Researcher: The target is a DUF3293 domain-containing protein from Lewinellaceae.

Target sequence: MPPPHPDQSMKAPDEKLAQAYRNAVYVVNGYELKIDEPHPDFDAWLSRRGHRYYLILTAFNPYSTPLPEPVNEARHHTLIELLDRRGMPYVAAAGSDPEGGWPEERGVCLLDPSPEAGCAIGRLYQQHAIVVGRRGESPDLVWL

Starting minibinder: MESEEEEEDVIEVAARLALIDLSDIYEALNSGSKGFSKKEIKKLIKSFKRNLKQLISLIKKRR

Predicted structure:
């Protein structure tokens, strides 16, 4: 099942937020990903595991509203439990600001998720955007 | 059906998100943990209201 296409994306809430998402470094299982940039080592990893699509999301900081760390960790734990109960494959991920303007956000990278499930989970956790990609292509943003 | 099971999962998560916020608000009011700043309390209240509205919306969609 392919992840949602960028063509199905809603509009970003504002340009500064959009730029922050585009400037972020997304670390997936130790591989660094950037929007619109190739990731050949991650592509090779996906190929070895037989995965074609990926989707990165977080439960942290709904609508980019910073919450206390224990609250964010509890939100993350509910996400992990949901994914485990549904048998949805995932690996650890995180988003970070290379310039240090906001703290690292812990998350997950879903492997071969249905496009509907990824967007629905992102909306459930009140996220502005998710990162989507296909093996061999650069990552892109889908605004929720 | 599987659709109903997914709706129950979503409702359960939405409820848990609201309860997480409420639990921290309660803790702040009782001074049981290190004090929350006024700014942090406001953010928790806003988060709780959003999660509660989301929960209500999901329950209404089931019908």
């Amino acid at each position: 099942m392919p992840p949602p296409h960028p063509d199905q994306s809603m509009k970003a809430p504002d340009e500064k937020l959009a730029q922050a998402y585009r400037n972020a470094v997304y670390v997936v299982n130790g591989y660094e990903l950037k929007i619109d940039e190739p990731h050949p080592d991650f592509d090779a990893w996906l190929s070895r595991r037989g995965h074609r699509y990926y989707l990165i999301l977080t439960a942290f900081n709904p609508y980019s509203t910073p919450l206390p760390e224990p609250v964010n960790e509890a939100r993350h734990h509910t996400l992990i439990e949901l994914l485990d109960r549904r048998g949805m494959p995932y690996v650890a991920a995180a988003g970070s600001d290379p310039e240090g303007g906001w703290p690292e956000e812990r998350g997950v990278c879903l492997l071969d998720p249905s496009p509907e499930a990824g967007c629905a989970i992102g909306r459930l956790y009140q996220q502005h955007a998710i990162v989507v990609g296909r093996r061999g292509e650069s990552p892109d943003l889908v605004w929720l | 059906m599987e659709s109903e099971e997914e709706e129950e999962d979503v409702i359960e998560v939405a409820a848990r998100l609201a309860l997480i916020d409420l639990s921290d608000i309660y803790e702040a009011l009782n001074s049981g943990s290190k004090g929350f700043s006024k700014k942090e309390i406001k953010k928790l209240i806003k988060s709780f209201k959003r999660n509660l509205k989301q929960l209500i919306s999901l329950i209404k969609k089931r019908r």

Modeller: Every structure and every effect on binding here comes from computation rather than experiment.

Researcher: The first candidate is L17F. In the binder's first helix, L17 rests against the target's R75 and Y125. What does phenylalanine do?

Modeller: It is predicted to bind far worse, so the starting design remains the baseline. The binder no longer has a reliable placement on the target, which suggests that the space around leucine cannot take a rigid aromatic ring.

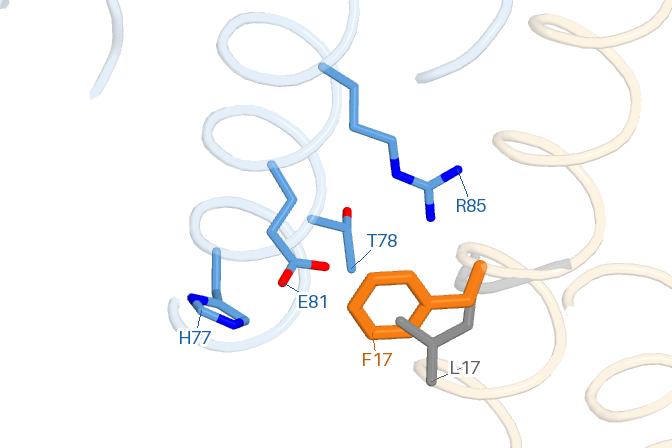
L17F near target H77, T78, E81 and R85, with the old binder laid onto the new pose; the old side chain is gray, the new one orange and the target's residues blue. Throughout, dashed lines are the polar contacts of just the one model drawn; the text goes by what most predictions agree on, which may be fewer bonds.

Researcher: What about F36Y, in the binder's loop, where phenylalanine touches target P68?

Modeller: That gives a large predicted gain and becomes the baseline. Y36 still touches P68, and binder S47 now meets target L67. Aromatic rings stack well on proline, and the hydroxyl may help settle the loop, though the contacts don't fully explain so large an effect.

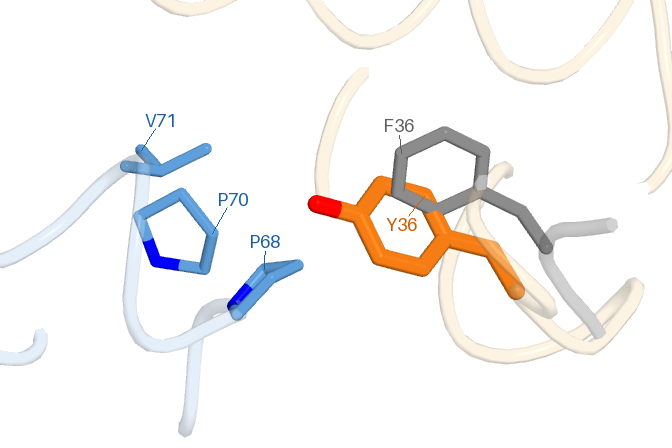
F36Y beside target P68, P70 and V71.

Researcher: Next come D9Y, L17Q, N51Y and L58K together. On the target, D9 touches L82 and forms salt bridges with R85 and R86, L17 meets R75 and Y125, N51 hydrogen-bonds to Q126, and L58 grazes L124.

Modeller: This candidate badly underperforms in silico and is dropped. No dependable binding arrangement emerges. Removing an acid beside arginines or making position 17 polar could be responsible, but the effects cannot be separated.

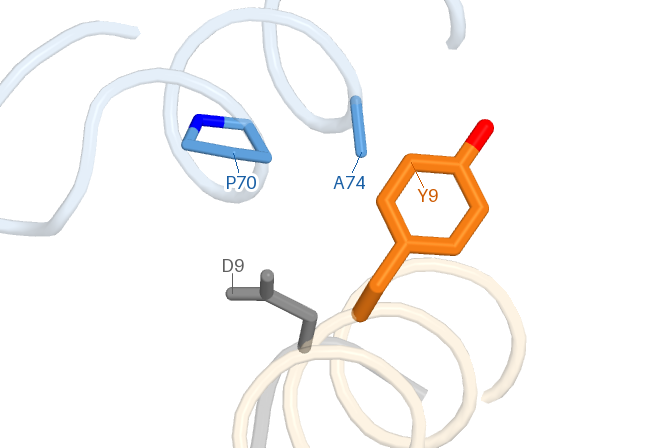
D9Y with target P70 and A74, the old binder overlaid on the new pose.

Researcher: And L44I? This leucine in the binder's second helix lies against target P68 and V71.

Modeller: Predicted binding is about the same, so the baseline stands. Isoleucine keeps the P68 contact without the one to V71, and its similar size and greasiness probably suffice.

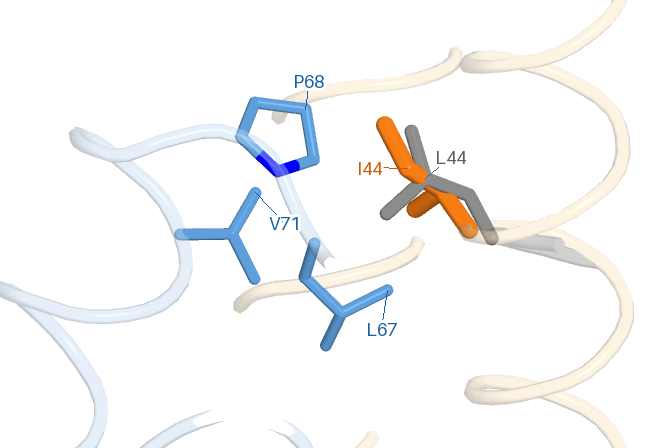
L44I alongside target L67, P68 and V71.

Researcher: Suppose V10I, L17Y, N51I and Q54L are combined. Binder V10 touches target L124, L17 sits against R75 and Y125, and N51 bonds to Q126. Binder Q54 both touches L124 and hydrogen-bonds to its backbone.

Modeller: The set is expected to hurt severely and is not kept. The model cannot place this binder with confidence. Another ring at 17 is a plausible cause, but the substitutions at 51 and 54 also remove hydrogen-bonding groups.

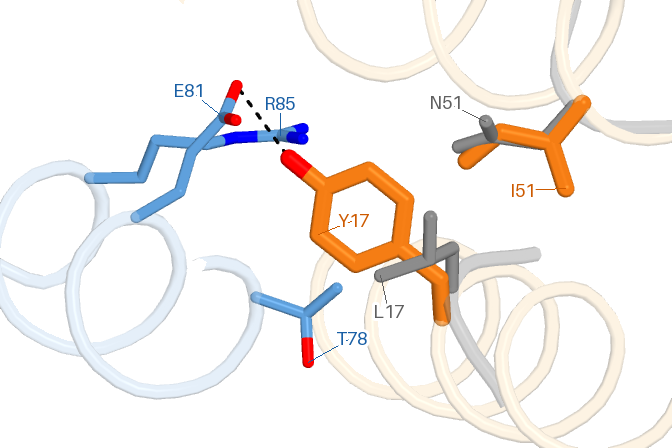
L17Y and N51I with target T78, E81 and R85, the old binder superimposed on the new pose.

Researcher: Binder L52, in the second helix, has no lasting contact with the target. How does L52V fare?

Modeller: It is essentially neutral in silico, and leucine stays. Valine doesn't engage the target either, which probably explains the indifference.

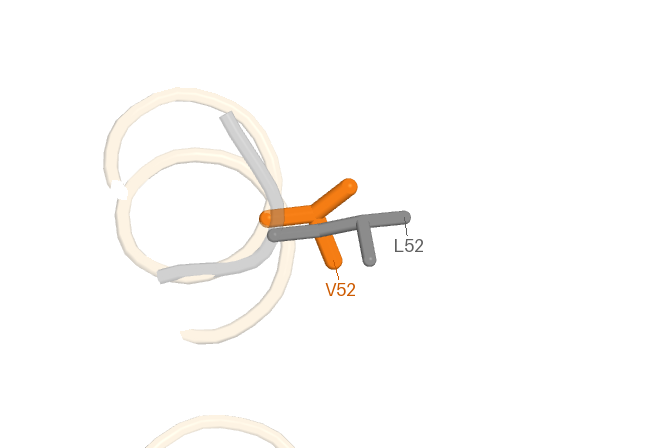
L52V, with no target residue near enough to draw.

Researcher: D24H changes a first-helix aspartate that leans on target V71. What happens?

Modeller: It is predicted to bind more tightly, and H24 joins the baseline. Histidine reaches target P70 as well as V71. A ring that can remain uncharged likely suits this nonpolar patch better than a carboxylate, which prefers water.

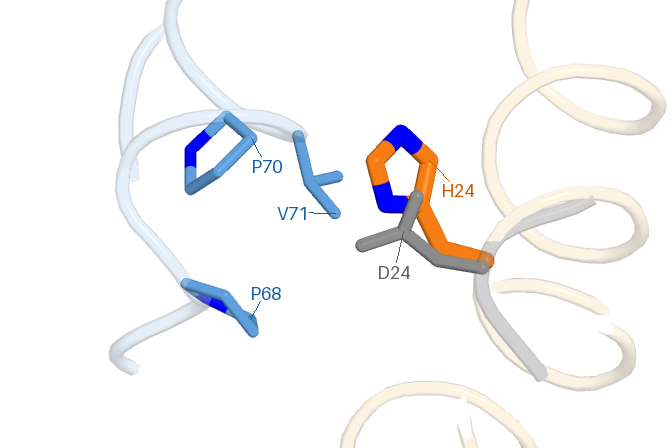
D24H facing target P68, P70 and V71.

Researcher: What about D9T alone? Binder D9 touches target L82 and pairs with the charges of R85 and R86.

Modeller: Little changes in predicted binding, and D9 is retained. Threonine rests against R85 without either salt bridge. Exposed charge pairs may contribute little net benefit here because water competes for them.

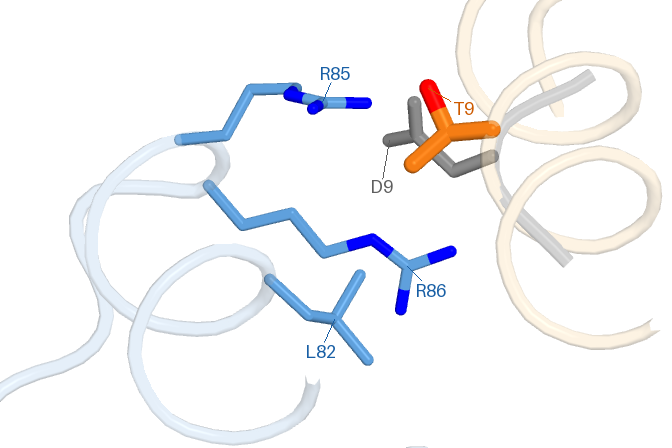
D9T near target L82, R85 and R86.

Researcher: R50S shortens a second-helix arginine that lies along target Y63 and Q126.

Modeller: It comes out level in silico, leaving the baseline as it is. Serine gives up Y63 but hydrogen-bonds to Q126, so one interaction may offset the other.

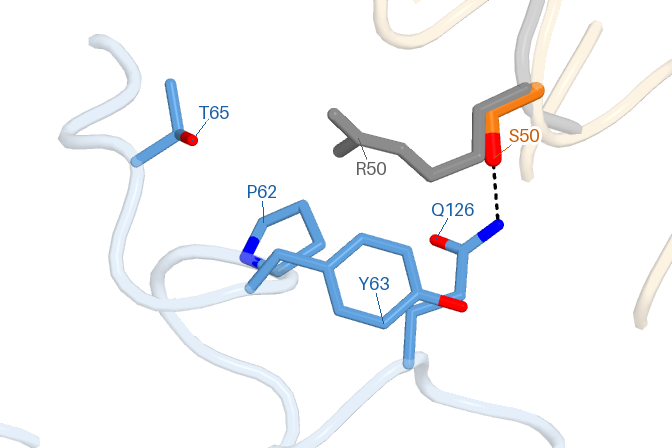
R50S with target P62, Y63, T65 and Q126.

Researcher: In the same helix, K43 touches target T65. What is the prediction for K43Y?

Modeller: No appreciable change, so lysine remains. Tyrosine covers target P66 as well as T65, but the added contact may be too superficial to matter.

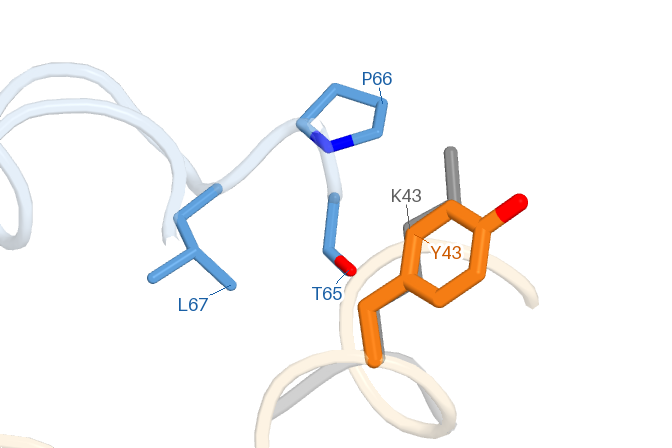
K43Y beside target T65, P66 and L67.

Researcher: Now take V10Y, N30T, K34Y and L44I together. Binder V10 touches target L124, and L44 meets P68 and V71. Binder N30 and K34 make no consistent contact.

Modeller: This candidate is predicted to bind better, and all four substitutions carry forward. Y10 spreads across target L82, A120, I121 and L124, while Y34 in the loop reaches target P70. T30 stays clear of the target, and I44 touches what leucine did.

Elsewhere, binder E6 loses a backbone hydrogen bond to target R86, D9 leaves L82, and E12 loses its salt bridge to R85. The nonpolar surface covered by the tyrosines plausibly outweighs these losses, especially as L44I alone is neutral, but neither tyrosine's effect is isolated.

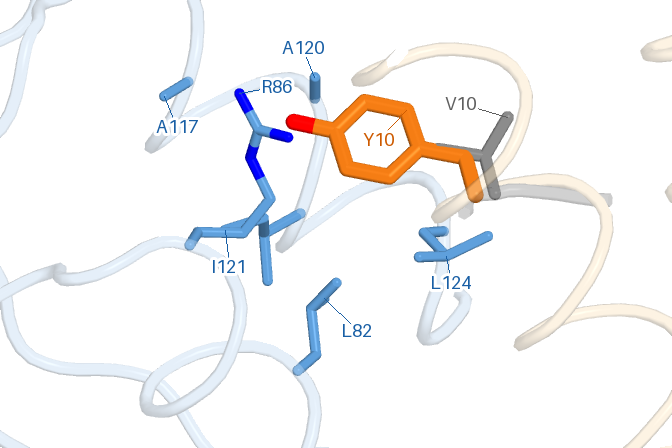
V10Y among target L82, R86, A117, A120, I121 and L124.

Researcher: I20V trims a first-helix residue that sits on target A74. Does it matter?

Modeller: Predicted binding holds steady, and the baseline keeps I20. Valine still reaches A74, although binder R16 slips off target T78. The smaller branched side chain seems sufficient.

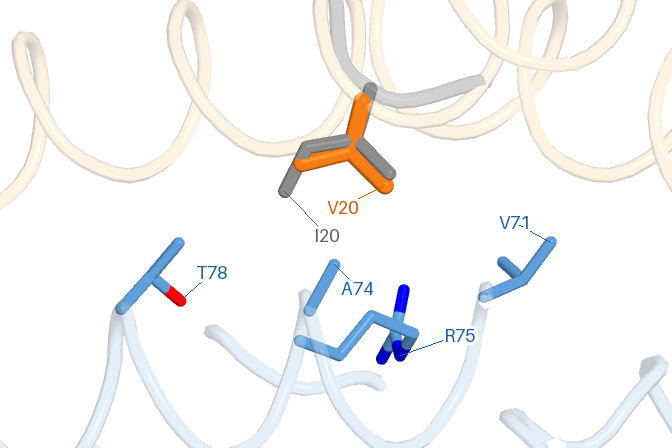
I20V with target V71, A74, R75 and T78.

Researcher: Another candidate combines Y10M, R16N, H24L and Y36L. Binder Y10 covers target L82, A120, I121 and L124, and R16 touches T78 and forms a salt bridge with E81. Binder H24 meets target P70 and V71, and Y36 meets P68.

Modeller: The result is a large predicted loss, and none is adopted. M10 holds only A120 and L124, N16 just brushes T78, L24 shifts to P68 and V71, and L36 disengages. Binder E40 and I44 also lose target P68.

The earlier contacts of binder E6, D9 and E12 return, although D9 stops leaning on target R85. Thinner coverage of both nonpolar patches is a likely cause, with no single substitution clearly to blame.

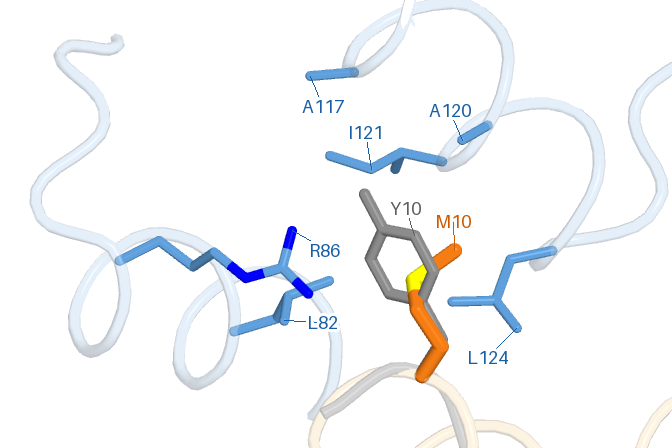
Y10M among target L82, R86, A117, A120, I121 and L124.

Researcher: Back at binder K43, which rests on target T65, what does K43N do?

Modeller: It matches the baseline in silico and is not carried forward. Asparagine keeps T65 and hydrogen-bonds to the backbone of target P66, while binder R50 gains a bond to T65. These bonds may merely replace ones made with water.

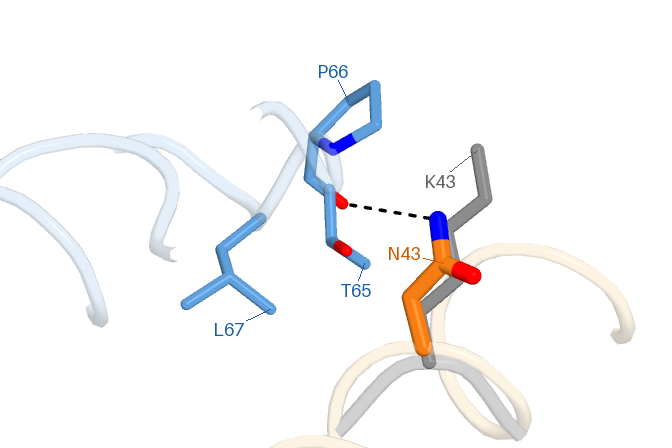
K43N next to target T65, P66 and L67.

Researcher: And R16K? The binder's arginine lies on target T78 and pairs with E81.

Modeller: It is predicted to bind about equally well, so R16 stays. Lysine preserves both interactions, suggesting that either long, positive side chain serves.

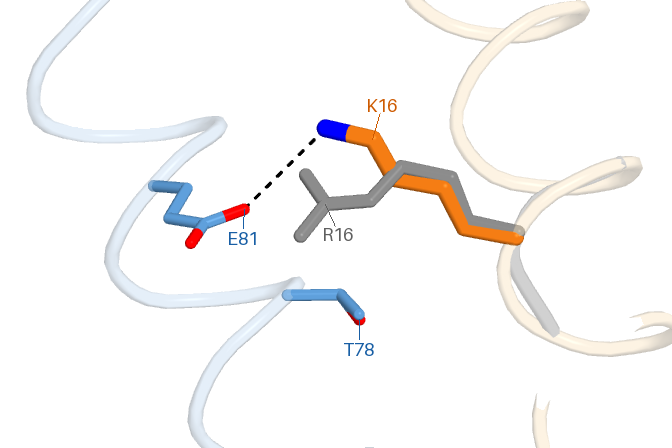
R16K opposite target T78 and E81.

Researcher: Near the start of the binder, E5 only skims target R86. What follows from E5S?

Modeller: No real shift in binding is expected, and the baseline is unchanged. Serine also skims R86, so the position is probably too peripheral to count. A hydrogen bond from binder R50 to target T65 appears again, without evident benefit.

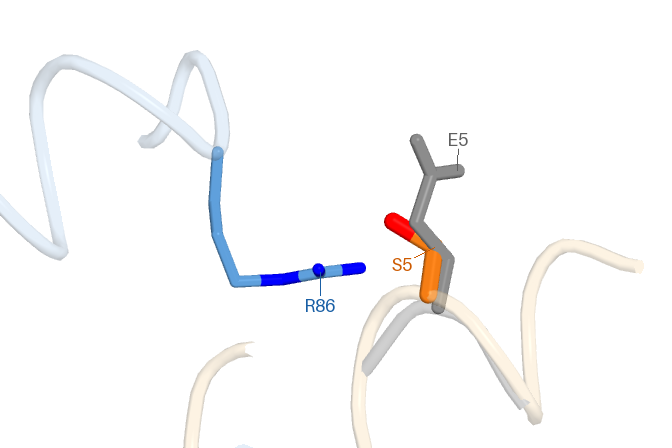
E5S near target R86.

Researcher: H24R replaces the binder histidine that sits against target P70 and V71.

Modeller: That candidate is predicted to bind more weakly, so histidine is kept. Arginine touches only V71. Binder Y34 loses target P70, and Y36 and E40 lose P68, though I20 gains R75. Both charged residues at 24, aspartate and arginine, miss P70, so a compact ring may help seat the neighbouring loop on these prolines.

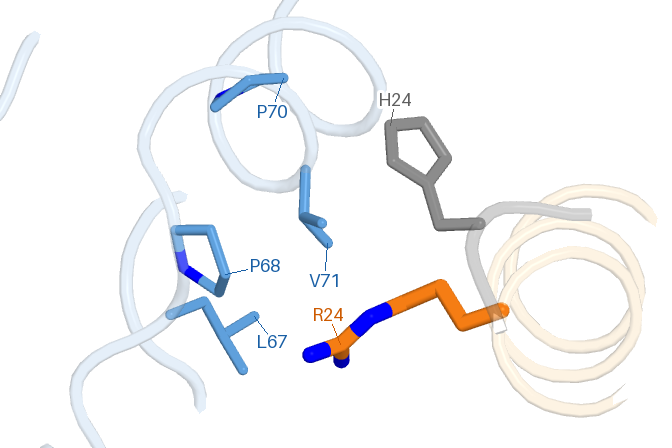
H24R with target L67, P68, P70 and V71.

Researcher: E4K reverses a charge at a binder position with no stable target contact. Is there any effect?

Modeller: Hardly any is predicted, and E4 remains. Lysine also stays off the target. Binder E12 regains its salt bridge to target R85, which apparently adds little.

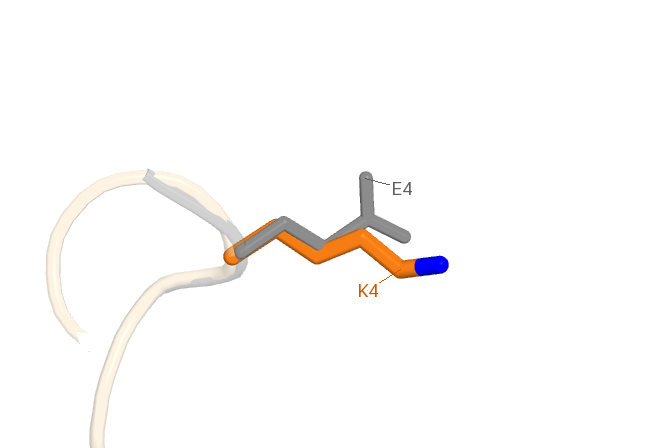
E4K, with no target residue within drawing range.

Researcher: What about E6P, R16N, Y34S and Q54W together? Binder E6 touches target R86, R16 engages T78 and E81, Y34 lies on P70, and Q54 meets L124 and bonds to its backbone.

Modeller: They are expected to hurt greatly, and the baseline stands. P6 and S34 make no sustained contact, N16 scarcely reaches T78, and W54 touches L124 without the hydrogen bond. Binder Y10 also loses target L82 and I121, while D9 shifts its packing from R85 to L82. The losses may add up, and proline could disturb the first helix, but their shares are unknown.

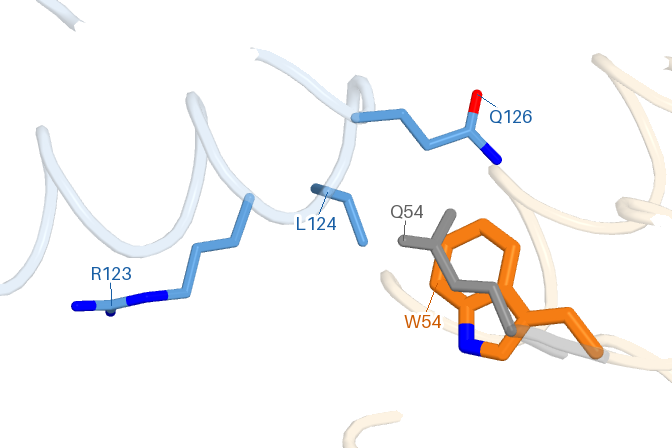
Q54W beside target R123, L124 and Q126.

Researcher: Which design is best overall?

Modeller: The one carrying V10Y, D24H, N30T, K34Y, F36Y and L44I. It is predicted to bind far better than the start, with a confidently modelled interface.

Final sequence: MESEEEEEDYIEVAARLALIDLSHIYEALTSGSYGYSKKEIKKIIKSFKRNLKQLISLIKKRR

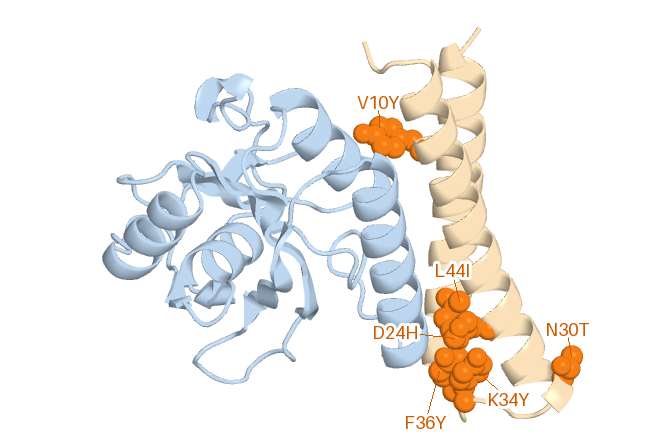
The whole final complex, with the target pale blue, the binder pale orange and side chains that differ from the start as orange spheres.

Researcher: What does this target want from a binder?

Modeller: The predictions favor covering two nonpolar patches. Around target P68, P70 and V71, they favor rings. Binder Y36 and H24 each have support from a single substitution, Y34 has support only within a group, and leucine or isoleucine serves at 44. At target L82, A120, I121 and L124, they favor a broad side chain such as binder Y10, again on grouped evidence, with V13 alongside.

Between the patches, the favored design has leucine at binder position 17 against target R75 and Y125, isoleucine or valine at 20, and arginine or lysine at 16 facing target E81. It also retains the bond from binder Q54 to the backbone of target L124, though that bond's worth is never isolated.

The predictions argue against phenylalanine at 17, and every other candidate replacing that leucine also fares far worse. They disfavor aspartate or arginine at 24, and combinations that strip away the tyrosines while shortening residue 16. The substitutions at binder positions 4, 5, 9, 43, 50 and 52 make little difference, so extra polar contacts at the rim look less valuable than a close fit over the nonpolar surface.